Mutating an antibody against ribosomal protein bS6

The target was bS6, a protein of the small ribosomal subunit, from an unclassified Candidatus Cloacimonadota bacterium. The site was a largely helical surface with its adjoining loops, and the binder was an antibody Fv.

Target sequence: MIKDYELMIMYTPKLKPEEADLANEAALNQLKEAGAEIIKTDPWGKRMLAYPIDKLQEAYYYVNYLKLDSLAVKDIQASFNINEKMIRHMFVALDSK

Starting heavy and light chains: VH: QVQLQESGPGLVKPSETLSLTCTVSGSSRSIKSVHWVRQPPGKGLEGLGVIYSGGSKDYNSALMSRVTISKDNSKSQVSLKMSSLTAADTAVYYCARVEGIFQTAVWGQGTTVTVSS VL: DIQMTQSPSSLSASLGDRVTISCSASQGISYLLNWYQQKPDGTVKLLIYYASKLQSGVPSRFSGSGSGTDYTLTISSLQPEDIATYYCQQYYGSPYTFGGGTKLEIK

This is the structural model for those sequences.
């Protein structure tokens, strides 16, 4: 079942800005291999976290908008969970109200 | 059960355009991601580009000005076009069907292309 | 581009030997790596996907391991049909790139 998603990904602040861009490009490639249609990507830059994650207080934020079969999300999350450049990710299904 | 078959001319002249077709059989009508890969004689494998199941494409940056990949879901076919051929483009050309982020892949047998006057 | 450095470029081993082939990426690729076998006739087949998962129909003497930048293909007991050239390929970043290959011969 194809749904519209907002996918937020947070990358380690240890990367340079261009390295964070490349890391998100790699994530988009994995999404496309899983059948996603990428609508747009909104880079938020390096931001302070409200709470530390793994003792980090900053992260690079990318918000990606995409169409994806909901059945593919589990495998994508498994790959993202072991990605050492990603601190966190979150899929939010969009409601077209 | 999935099988891929490359087809096209075996001999082409320099400066012409190469046109290859990859036919995917033994699967549903929708084409998963298809990659094109070539191997010059005595050399290693070189990726040329990919067309994803959603229709978007990525190309090898060194070749992107000369390479176009397209698909026809109704015929279960993916095409490669490469312009401005030189002798350096002589190679075996493969297509490979790739599925999912774990990229299980099935390769075609390859087709030999010789660029010679 | 992510550079894949494969070693050795060629290898001679005896039947029954354990063979190890290495592949190193210019940056971390998060297990997004396949191992391919190319027979002398040019036929290419997938052996290992996602760094360590055995493709269906591939003999269990083949295994893959590694993490980060460093990955390994192992053949536990070399057989005559394993004469081939072996390639790693990363699919973490576009363009997807291959190692230079390891030509395996039987002594």
């Amino acid at each position: 079942m194809i749904k519209d998603y907002e996918l937020m990904i947070m990358y380690t602040p240890k990367l340079k800005p261009e390295e964070a861009d490349l890391a998100n490009e790699a994530a988009l490639n994995q999404l496309k291999e899983a059948g996603a249609e990428i609508i747009k990507t909104d880079p938020w830059g390096k931001r302070m976290l409200a709470y530390p994650i793994d003792k980090l207080q900053e992260a690079y934020y990318y918000v990606n908008y995409l169409k994806l079969d909901s059945l593919a999300v589990k495998d994508i999350q498994a790959s993202f969970n072991i990605n050492e450049k990603m601190i966190r990710h979150m899929f939010v299904a969009l409601d077209s109200k | 059960q999935v099988q891929l078959q490359e087809s096209g001319p075996g001999l082409v002249k320099p400066s012409e355009t190469l046109s290859l077709t990859c036919t995917v059989s033994g699967s549903s009508r929708s084409i998963k991601s298809v990659h094109w890969v070539r191997q010059p004689p005595g050399k290693g494998l070189e990726g040329l580009g990919v067309i994803y199941s959603g229709g978007s494409k990525d190309y090898n940056s060194a070749l992107m000005s000369r390479v176009t990949i397209s698909k026809d879901n109704s015929k279960s076919q993916v095409s490669l076009k490469m312009s401005s051929l030189t002798a350096a483009d002589t190679a075996v050309y493969y297509c490979a069907r790739v599925e999912g982020i774990f990229q299980t892949a099935v390769w075609g047998q390859g087709t030999t292309v010789t660029v010679s006057s | 581009d992510i550079q894949m450095t494969q070693s050795p470029s060629s290898l001679s081993a005896s039947l029954g030997d354990r063979v190890t082939i290495s592949c190193s990426a210019s940056q971390g690729i998060s297990y997004l790596l396949n191992w391919y076998q190319q027979k002398p006739d040019g036929t290419v087949k997938l052996l290992i996907y996602y760094a360590s998962k055995l493709q269906s129909g591939v003999p269990s003497r083949f295994s893959g391991s590694g993490s980060g930048t460093d990955y390994t293909l192992t053949i536990s007991s070399l057989q005559p049909e394993d004469i081939a050239t072996y390639y790693c390929q990363q699919y973490y970043g576009s363009p997807y790139t291959f190692g230079g290959g390891t030509k395996l011969e039987i002594k």

Residues were numbered sequentially along each chain, rather than by an antibody scheme. All structures and rankings came from computed predictions, and no affinity was measured.

At the start, heavy-chain Ser33, His35 and Gln103 and light-chain Tyr96 hydrogen-bonded to target Glu33. Heavy-chain CDR3 reached target Asp75 and Ile76, while the light chain touched target Ala26, Gln30 and Ile82. Each mutant was made from, and compared with, the best design so far, called the template.

The first mutant combined heavy-chain Tyr52 to Trp, heavy-chain Glu99 to Ser and light-chain Leu32 to His, and it ranked far higher. Trp52 lay against target Lys32 and Glu33, as the tyrosine had. Neither residue at position 99 made steady contact, and His32 gave up the leucine's contact with target Gln30. The antibody shifted, and heavy-chain Ser53 gained a hydrogen bond to the backbone of target Gly35. No single mutation could take the credit, and all three entered the template.

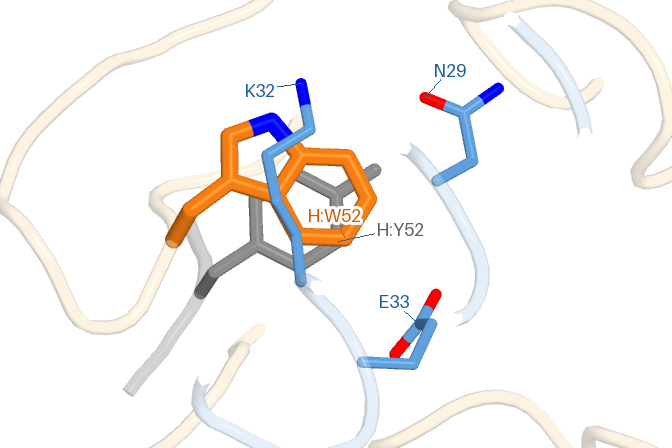
Heavy-chain Tyr52 to Trp beside target Lys32 and Glu33, with the old side chain gray, the new one orange and target residues blue. The close-ups each come from a single predicted structure, whose polar contacts are dashed; the text follows the consensus of the predictions, so the two can differ.

Heavy-chain Gln103 to Pro ranked far lower. In the template, this CDR3 glutamine only grazed target Glu33, and proline made no steady contact. So small a loss hardly explained the drop; proline may instead have strained the loop's backbone.

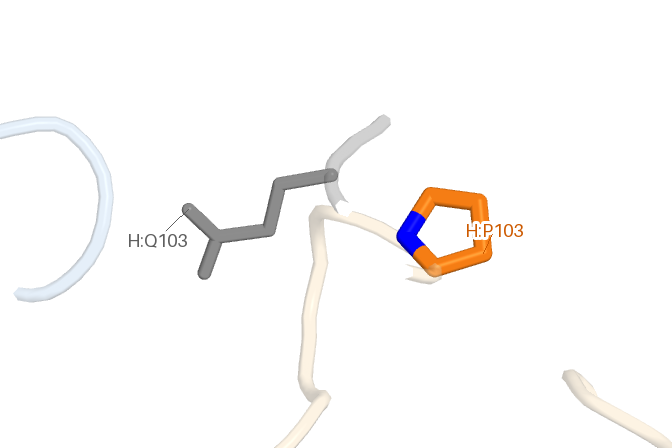
Heavy-chain Gln103 to Pro, overlaid on the new pose, with no target residue near enough to draw.

With heavy-chain Trp52 to Phe, the ranking stayed about level and the template was kept. The smaller ring still covered target Lys32 and Glu33, although a few contacts elsewhere lapsed. One aromatic ring seemed enough for this CDR2 position.

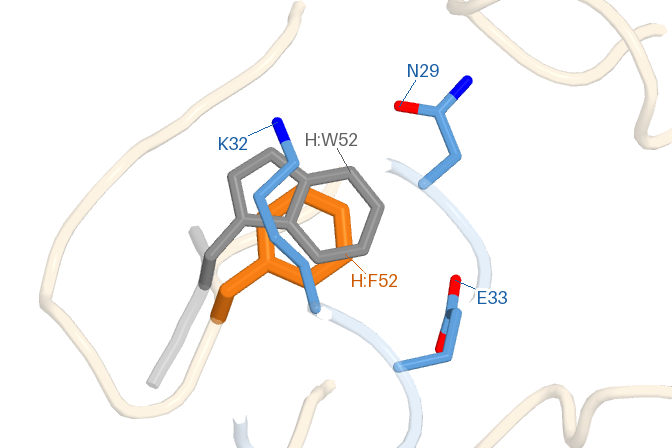
Heavy-chain Trp52 to Phe near target Asn29, Lys32 and Glu33.

Light-chain Tyr50 to Met produced a much lower ranking. The CDR2 tyrosine had rested on target Ile82 and hydrogen-bonded to its backbone, whereas the mutant could not be placed reliably. A flexible methionine, lacking both ring and hydroxyl, was probably a poor substitute.

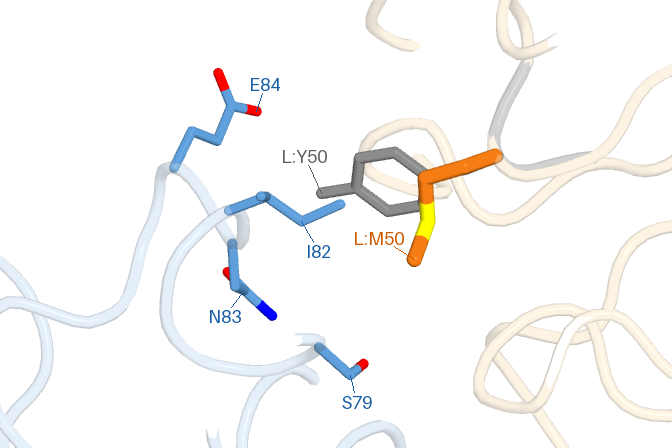
Light-chain Tyr50 to Met, overlaid on the template's pose near target Ile82 and Asn83.

Light-chain Tyr92 to Arg ranked far lower too. This CDR3 tyrosine had covered target Leu22, Ala23 and Ala26, with hydrogen bonds to Ala23 and Asn29. No convincing complex emerged with arginine, whose charge may have been ill suited to that nonpolar patch and to nearby target Lys85.

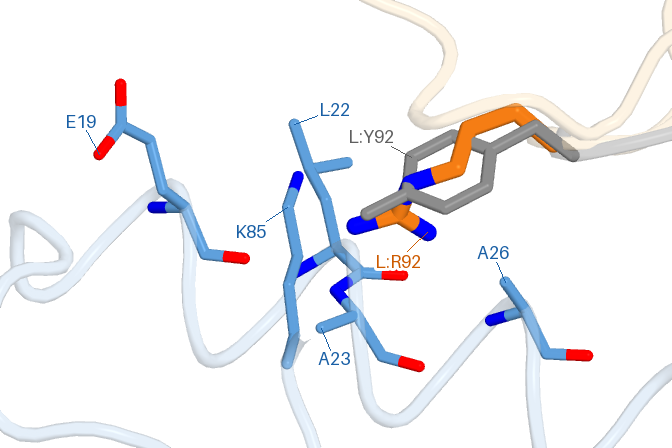
Light-chain Tyr92 to Arg, overlaid on the template's pose near target Leu22, Ala23, Ala26 and Lys85.

Combining heavy-chain Phe102 to Trp with light-chain Tyr31 to Ser and Tyr96 to Leu gave a far lower rank. Phe102 had nestled against target Gln30, Ala34, Asp75 and Ile76, Tyr31 had touched target Glu84, and Tyr96 had hydrogen-bonded to target Glu33. The mutant's placement was uncertain, and crowding by tryptophan could not be separated from the loss of the tyrosines.

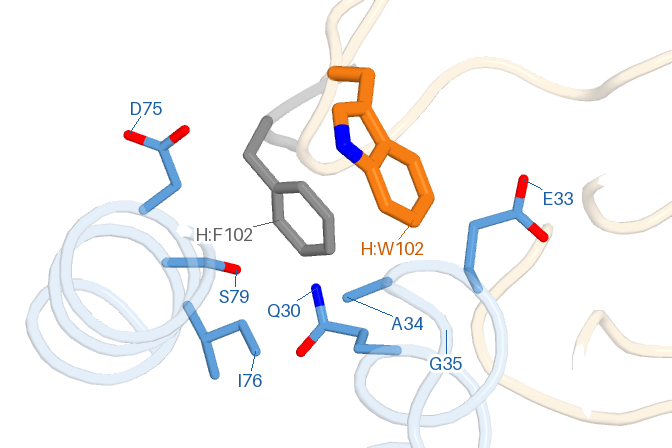
Heavy-chain Phe102 to Trp among target Gln30, Ala34, Asp75 and Ile76.

Heavy-chain Trp52 to Asp ranked far below the template. The ring over target Lys32 and Glu33 was gone, and the prediction found no dependable arrangement. Unlike phenylalanine, aspartate offered little surface to pack with, and its charge may have repelled Glu33.

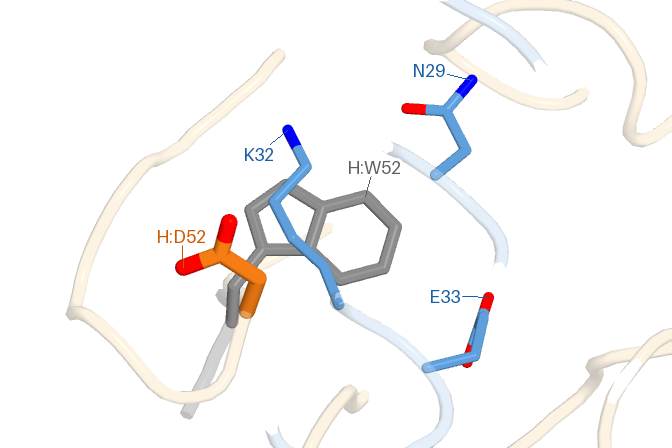
Heavy-chain Trp52 to Asp, overlaid on the template's pose near target Lys32 and Glu33.

For heavy-chain Ser33 to Tyr, the rank was lower. Tyrosine still touched target Glu33, but the CDR1 serine's hydrogen bond to it disappeared, as did that of heavy-chain His35. The heavy-chain CDR3 backbone bonded to the glutamate instead, apparently an inadequate exchange. The ring was probably too bulky for the original arrangement.

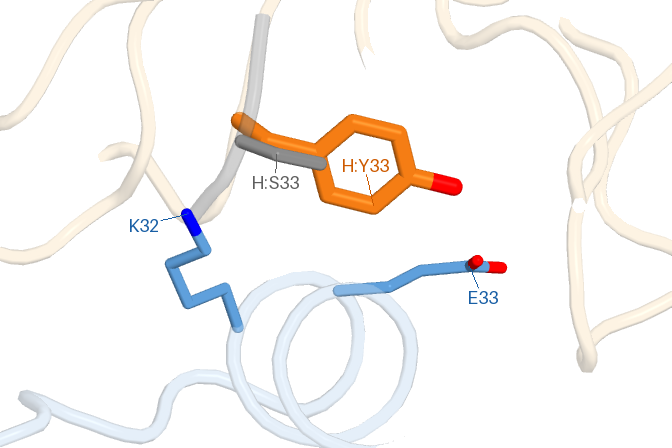
Heavy-chain Ser33 to Tyr beside target Lys32 and Glu33.

Light-chain Gly93 to Leu ranked higher. Glycine had only brushed target Asn29, while leucine reached from CDR3 onto target Glu25 and Ala26. Heavy-chain Ile101 also gained contact with target Ala34, Asp75 and Ile76, though some other packing was lost. Covering open helix surface with a nonpolar side chain plausibly explained the gain, and this mutant became the template.

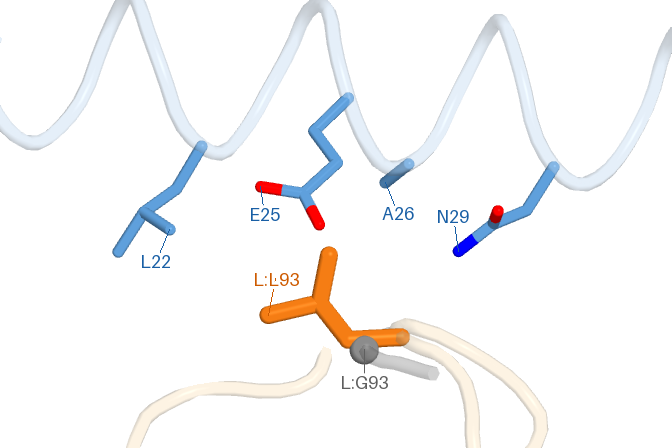
Light-chain Gly93 to Leu near target Glu25, Ala26 and Asn29.

Light-chain Tyr91 to Arg came out lower. The backbone hydrogen bond to target Gln30 survived, and arginine formed a salt bridge with target Glu33. However, the ring's packing on Gln30 went, along with the bond from heavy-chain Ser33 to Glu33. The new charge seemed to compete with an existing partner of the glutamate.

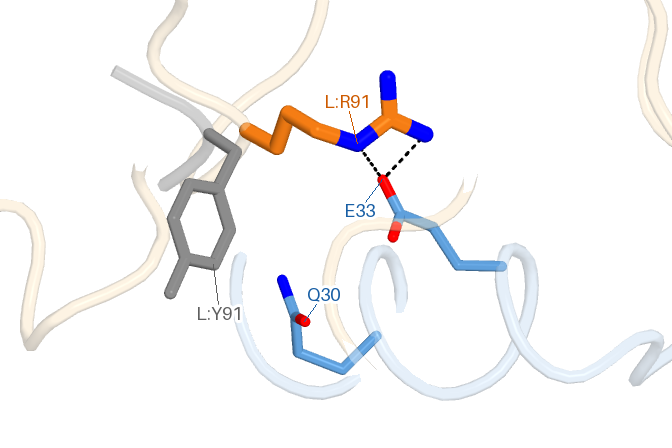
Light-chain Tyr91 to Arg beside target Gln30 and Glu33.

The next mutant carried heavy-chain Ser53 to Val, heavy-chain Ile101 to Phe and light-chain Tyr92 to Asn, and ranked much lower. Valine could not keep the hydrogen bond to target Gly35. Phe101 left target Ala34, Asp75 and Ile76 for Glu33, and Asn92 lost the tyrosine's bond to target Lys85. The antibody moved, and heavy-chain Ser33 and His35 released Glu33. Any of these mutations could have contributed.

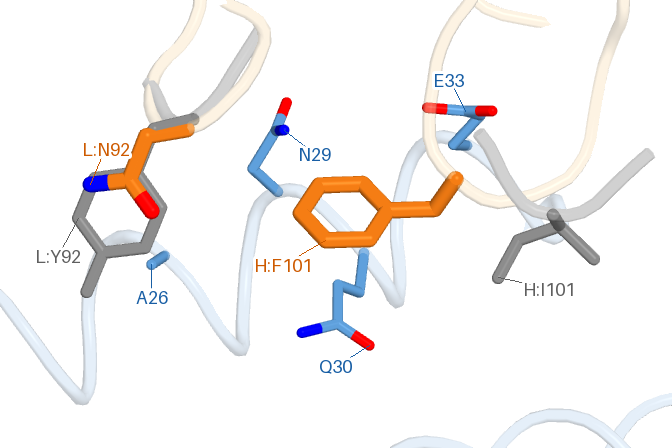
Heavy-chain Ile101 to Phe and light-chain Tyr92 to Asn, overlaid on the new pose near target Ala26, Gln30 and Glu33.

Heavy-chain Trp52 to Tyr, Gly54 to Ala and Val98 to Leu together left the rank about unchanged, and were not adopted. Tyrosine preserved the packing on target Lys32 and Glu33, alanine made firmer contact than glycine with target Glu37, and Leu98 lost the valine's faint touch on Glu33. These conservative changes appeared to be tolerated as a set.

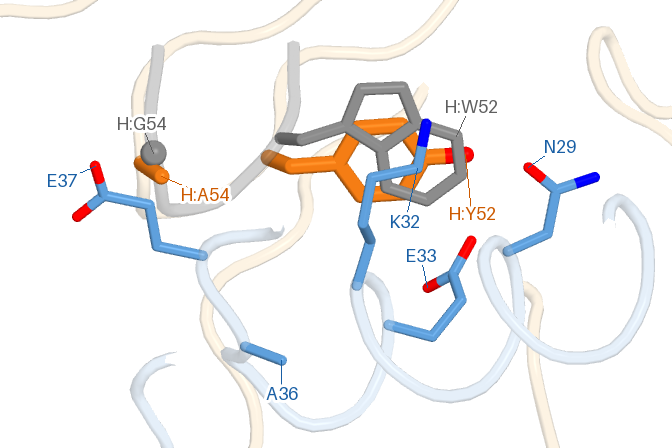
Heavy-chain Trp52 to Tyr and Gly54 to Ala near target Lys32, Glu33 and Glu37.

Heavy-chain Trp52 to Tyr and Ser99 to Glu, with light-chain His32 to Leu, also ranked about level, so the template stood. Tyr52 kept the contacts with target Lys32 and Glu33, Glu99 had no steady partner, and Leu32 lay on target Gln30, as His32 did in this template. This mutant reversed the first set of mutations while keeping light-chain Leu93. With that leucine present, the earlier set evidently added little.

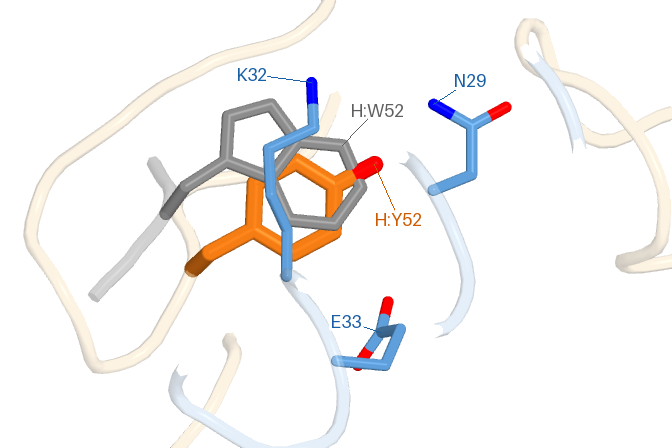
Heavy-chain Trp52 to Tyr beside target Asn29, Lys32 and Glu33.

Heavy-chain Gly54 to Pro fell far lower in rank. Proline pressed on target Glu37, which glycine had scarcely reached, while heavy-chain Ile101 and Phe102 lost target Ala34. Alanine had made the same Glu37 contact in a mutant that held level, so proline's rigid backbone was the likelier problem.

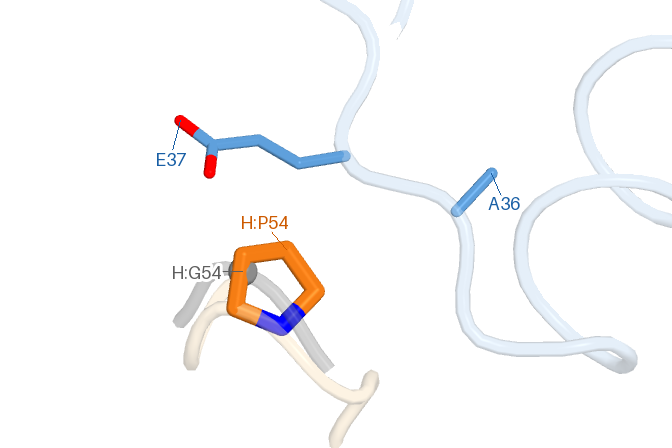
Heavy-chain Gly54 to Pro near target Ala36 and Glu37.

A mutant with heavy-chain Trp52 to Gln and light-chain Tyr31 to His and His32 to Asn ranked far lower. Gln52 still touched target Lys32 and Glu33, and Asn32 hydrogen-bonded to target Gln30. But His31 nearly lost target Glu84, and light-chain Tyr91 lost its backbone bond to Gln30. Less aromatic surface may have mattered, although no mutation was isolated.

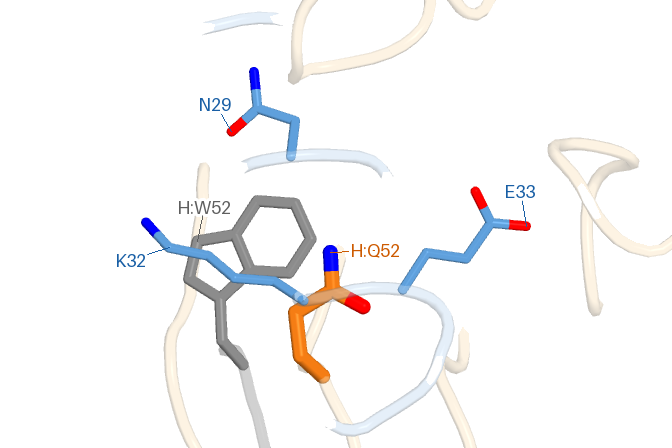
Heavy-chain Trp52 to Gln near target Asn29, Lys32 and Glu33.

After heavy-chain Ser99 to Tyr, the rank was much lower. Serine had grazed target Glu33, and tyrosine found no steady contact. Heavy-chain Ser33 and His35 again lost their bonds to Glu33, which turned to the CDR3 backbone. Since glutamate had been tolerated at position 99, the bulky ring probably rearranged the loop.

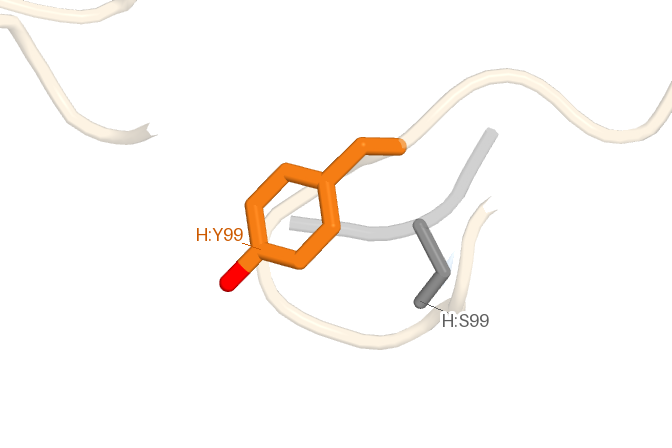
Heavy-chain Ser99 to Tyr, overlaid on the new pose, with no target residue close enough to show.

Heavy-chain Arg29 to Phe and Phe102 to Leu, joined by light-chain Tyr50 to Phe, ranked lower. Position 29 made no steady contact either way, and Leu102 retained target Ala34 and Asp75. Phe50, however, lost the tyrosine's contact with target Ile82. This echoed the methionine result and suggested a role for the hydroxyl, without excluding the other mutations.

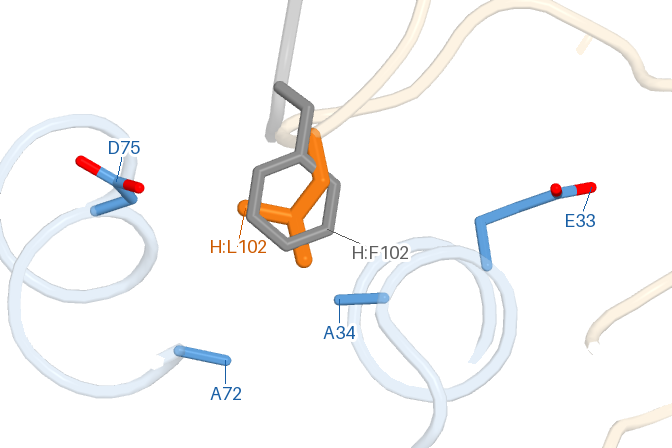
Heavy-chain Phe102 to Leu near target Ala34, Ala72 and Asp75.

Heavy-chain Ser33 to Lys and Ser53 to Asp, with light-chain Ser94 to Ala, ranked far lower. The heavy-chain serines had hydrogen-bonded to target Glu33 and the Gly35 backbone, while Ser94 had only skimmed target Asn29. The mutant could not be positioned with confidence. Lysine may have been too long, and aspartate cannot ordinarily donate a hydrogen bond, but their effects were not separated.

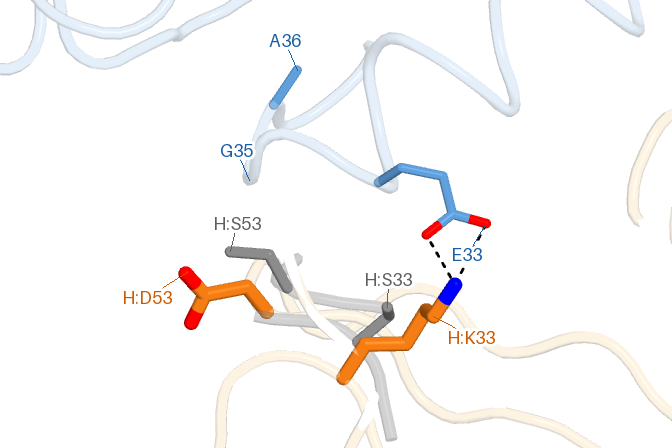
Heavy-chain Ser33 to Lys and Ser53 to Asp near target Glu33, Gly35 and Ala36.

The best design overall carried heavy-chain Tyr52 to Trp and Glu99 to Ser, and light-chain Leu32 to His and Gly93 to Leu. It ranked far higher than the start, with a moderately confident predicted interface.

Final heavy and light chains: VH: QVQLQESGPGLVKPSETLSLTCTVSGSSRSIKSVHWVRQPPGKGLEGLGVIWSGGSKDYNSALMSRVTISKDNSKSQVSLKMSSLTAADTAVYYCARVSGIFQTAVWGQGTTVTVSS VL: DIQMTQSPSSLSASLGDRVTISCSASQGISYHLNWYQQKPDGTVKLLIYYASKLQSGVPSRFSGSGSGTDYTLTISSLQPEDIATYYCQQYYLSPYTFGGGTKLEIK

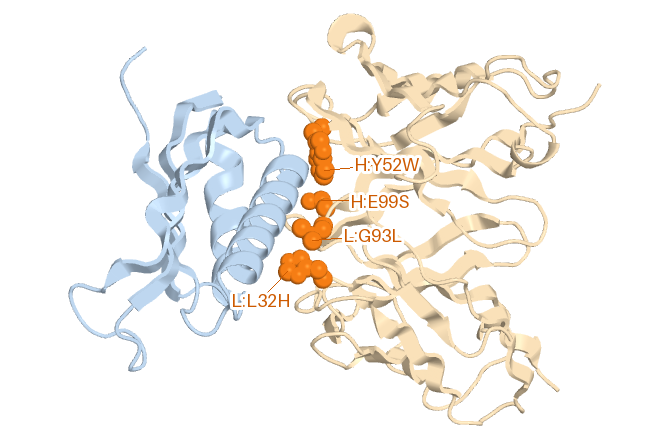
The final complex, with the target pale blue, the antibody pale orange and the mutated side chains as orange spheres.

What did this target want? The predictions favored surrounding target Glu33 with hydrogen-bond donors: a small serine at heavy-chain 33, histidine at heavy-chain 35 and tyrosine at light-chain 96. They favored an aromatic ring at heavy-chain 52, whether Trp, Tyr or Phe, over target Lys32 and Glu33. The best design also used heavy-chain Ser53 at the target Gly35 backbone, and nonpolar heavy-chain Ile101 and Phe102 against target Ala34 and Asp75.

On the light chain, they favored tyrosines at 50, 91 and 92, facing target Ile82, Gln30 and Ala26 respectively. Leucine at 93, over target Glu25 and Ala26, was the only mutation that raised the rank alone.

They disfavored proline at heavy-chain 54 or 103, bulky rings at heavy-chain 33 or 99, aspartate at heavy-chain 52, methionine at light-chain 50, and arginine at light-chain 91 or 92. Above all, they favored adding nonpolar contact while leaving the hydrogen bonds around target Glu33 intact.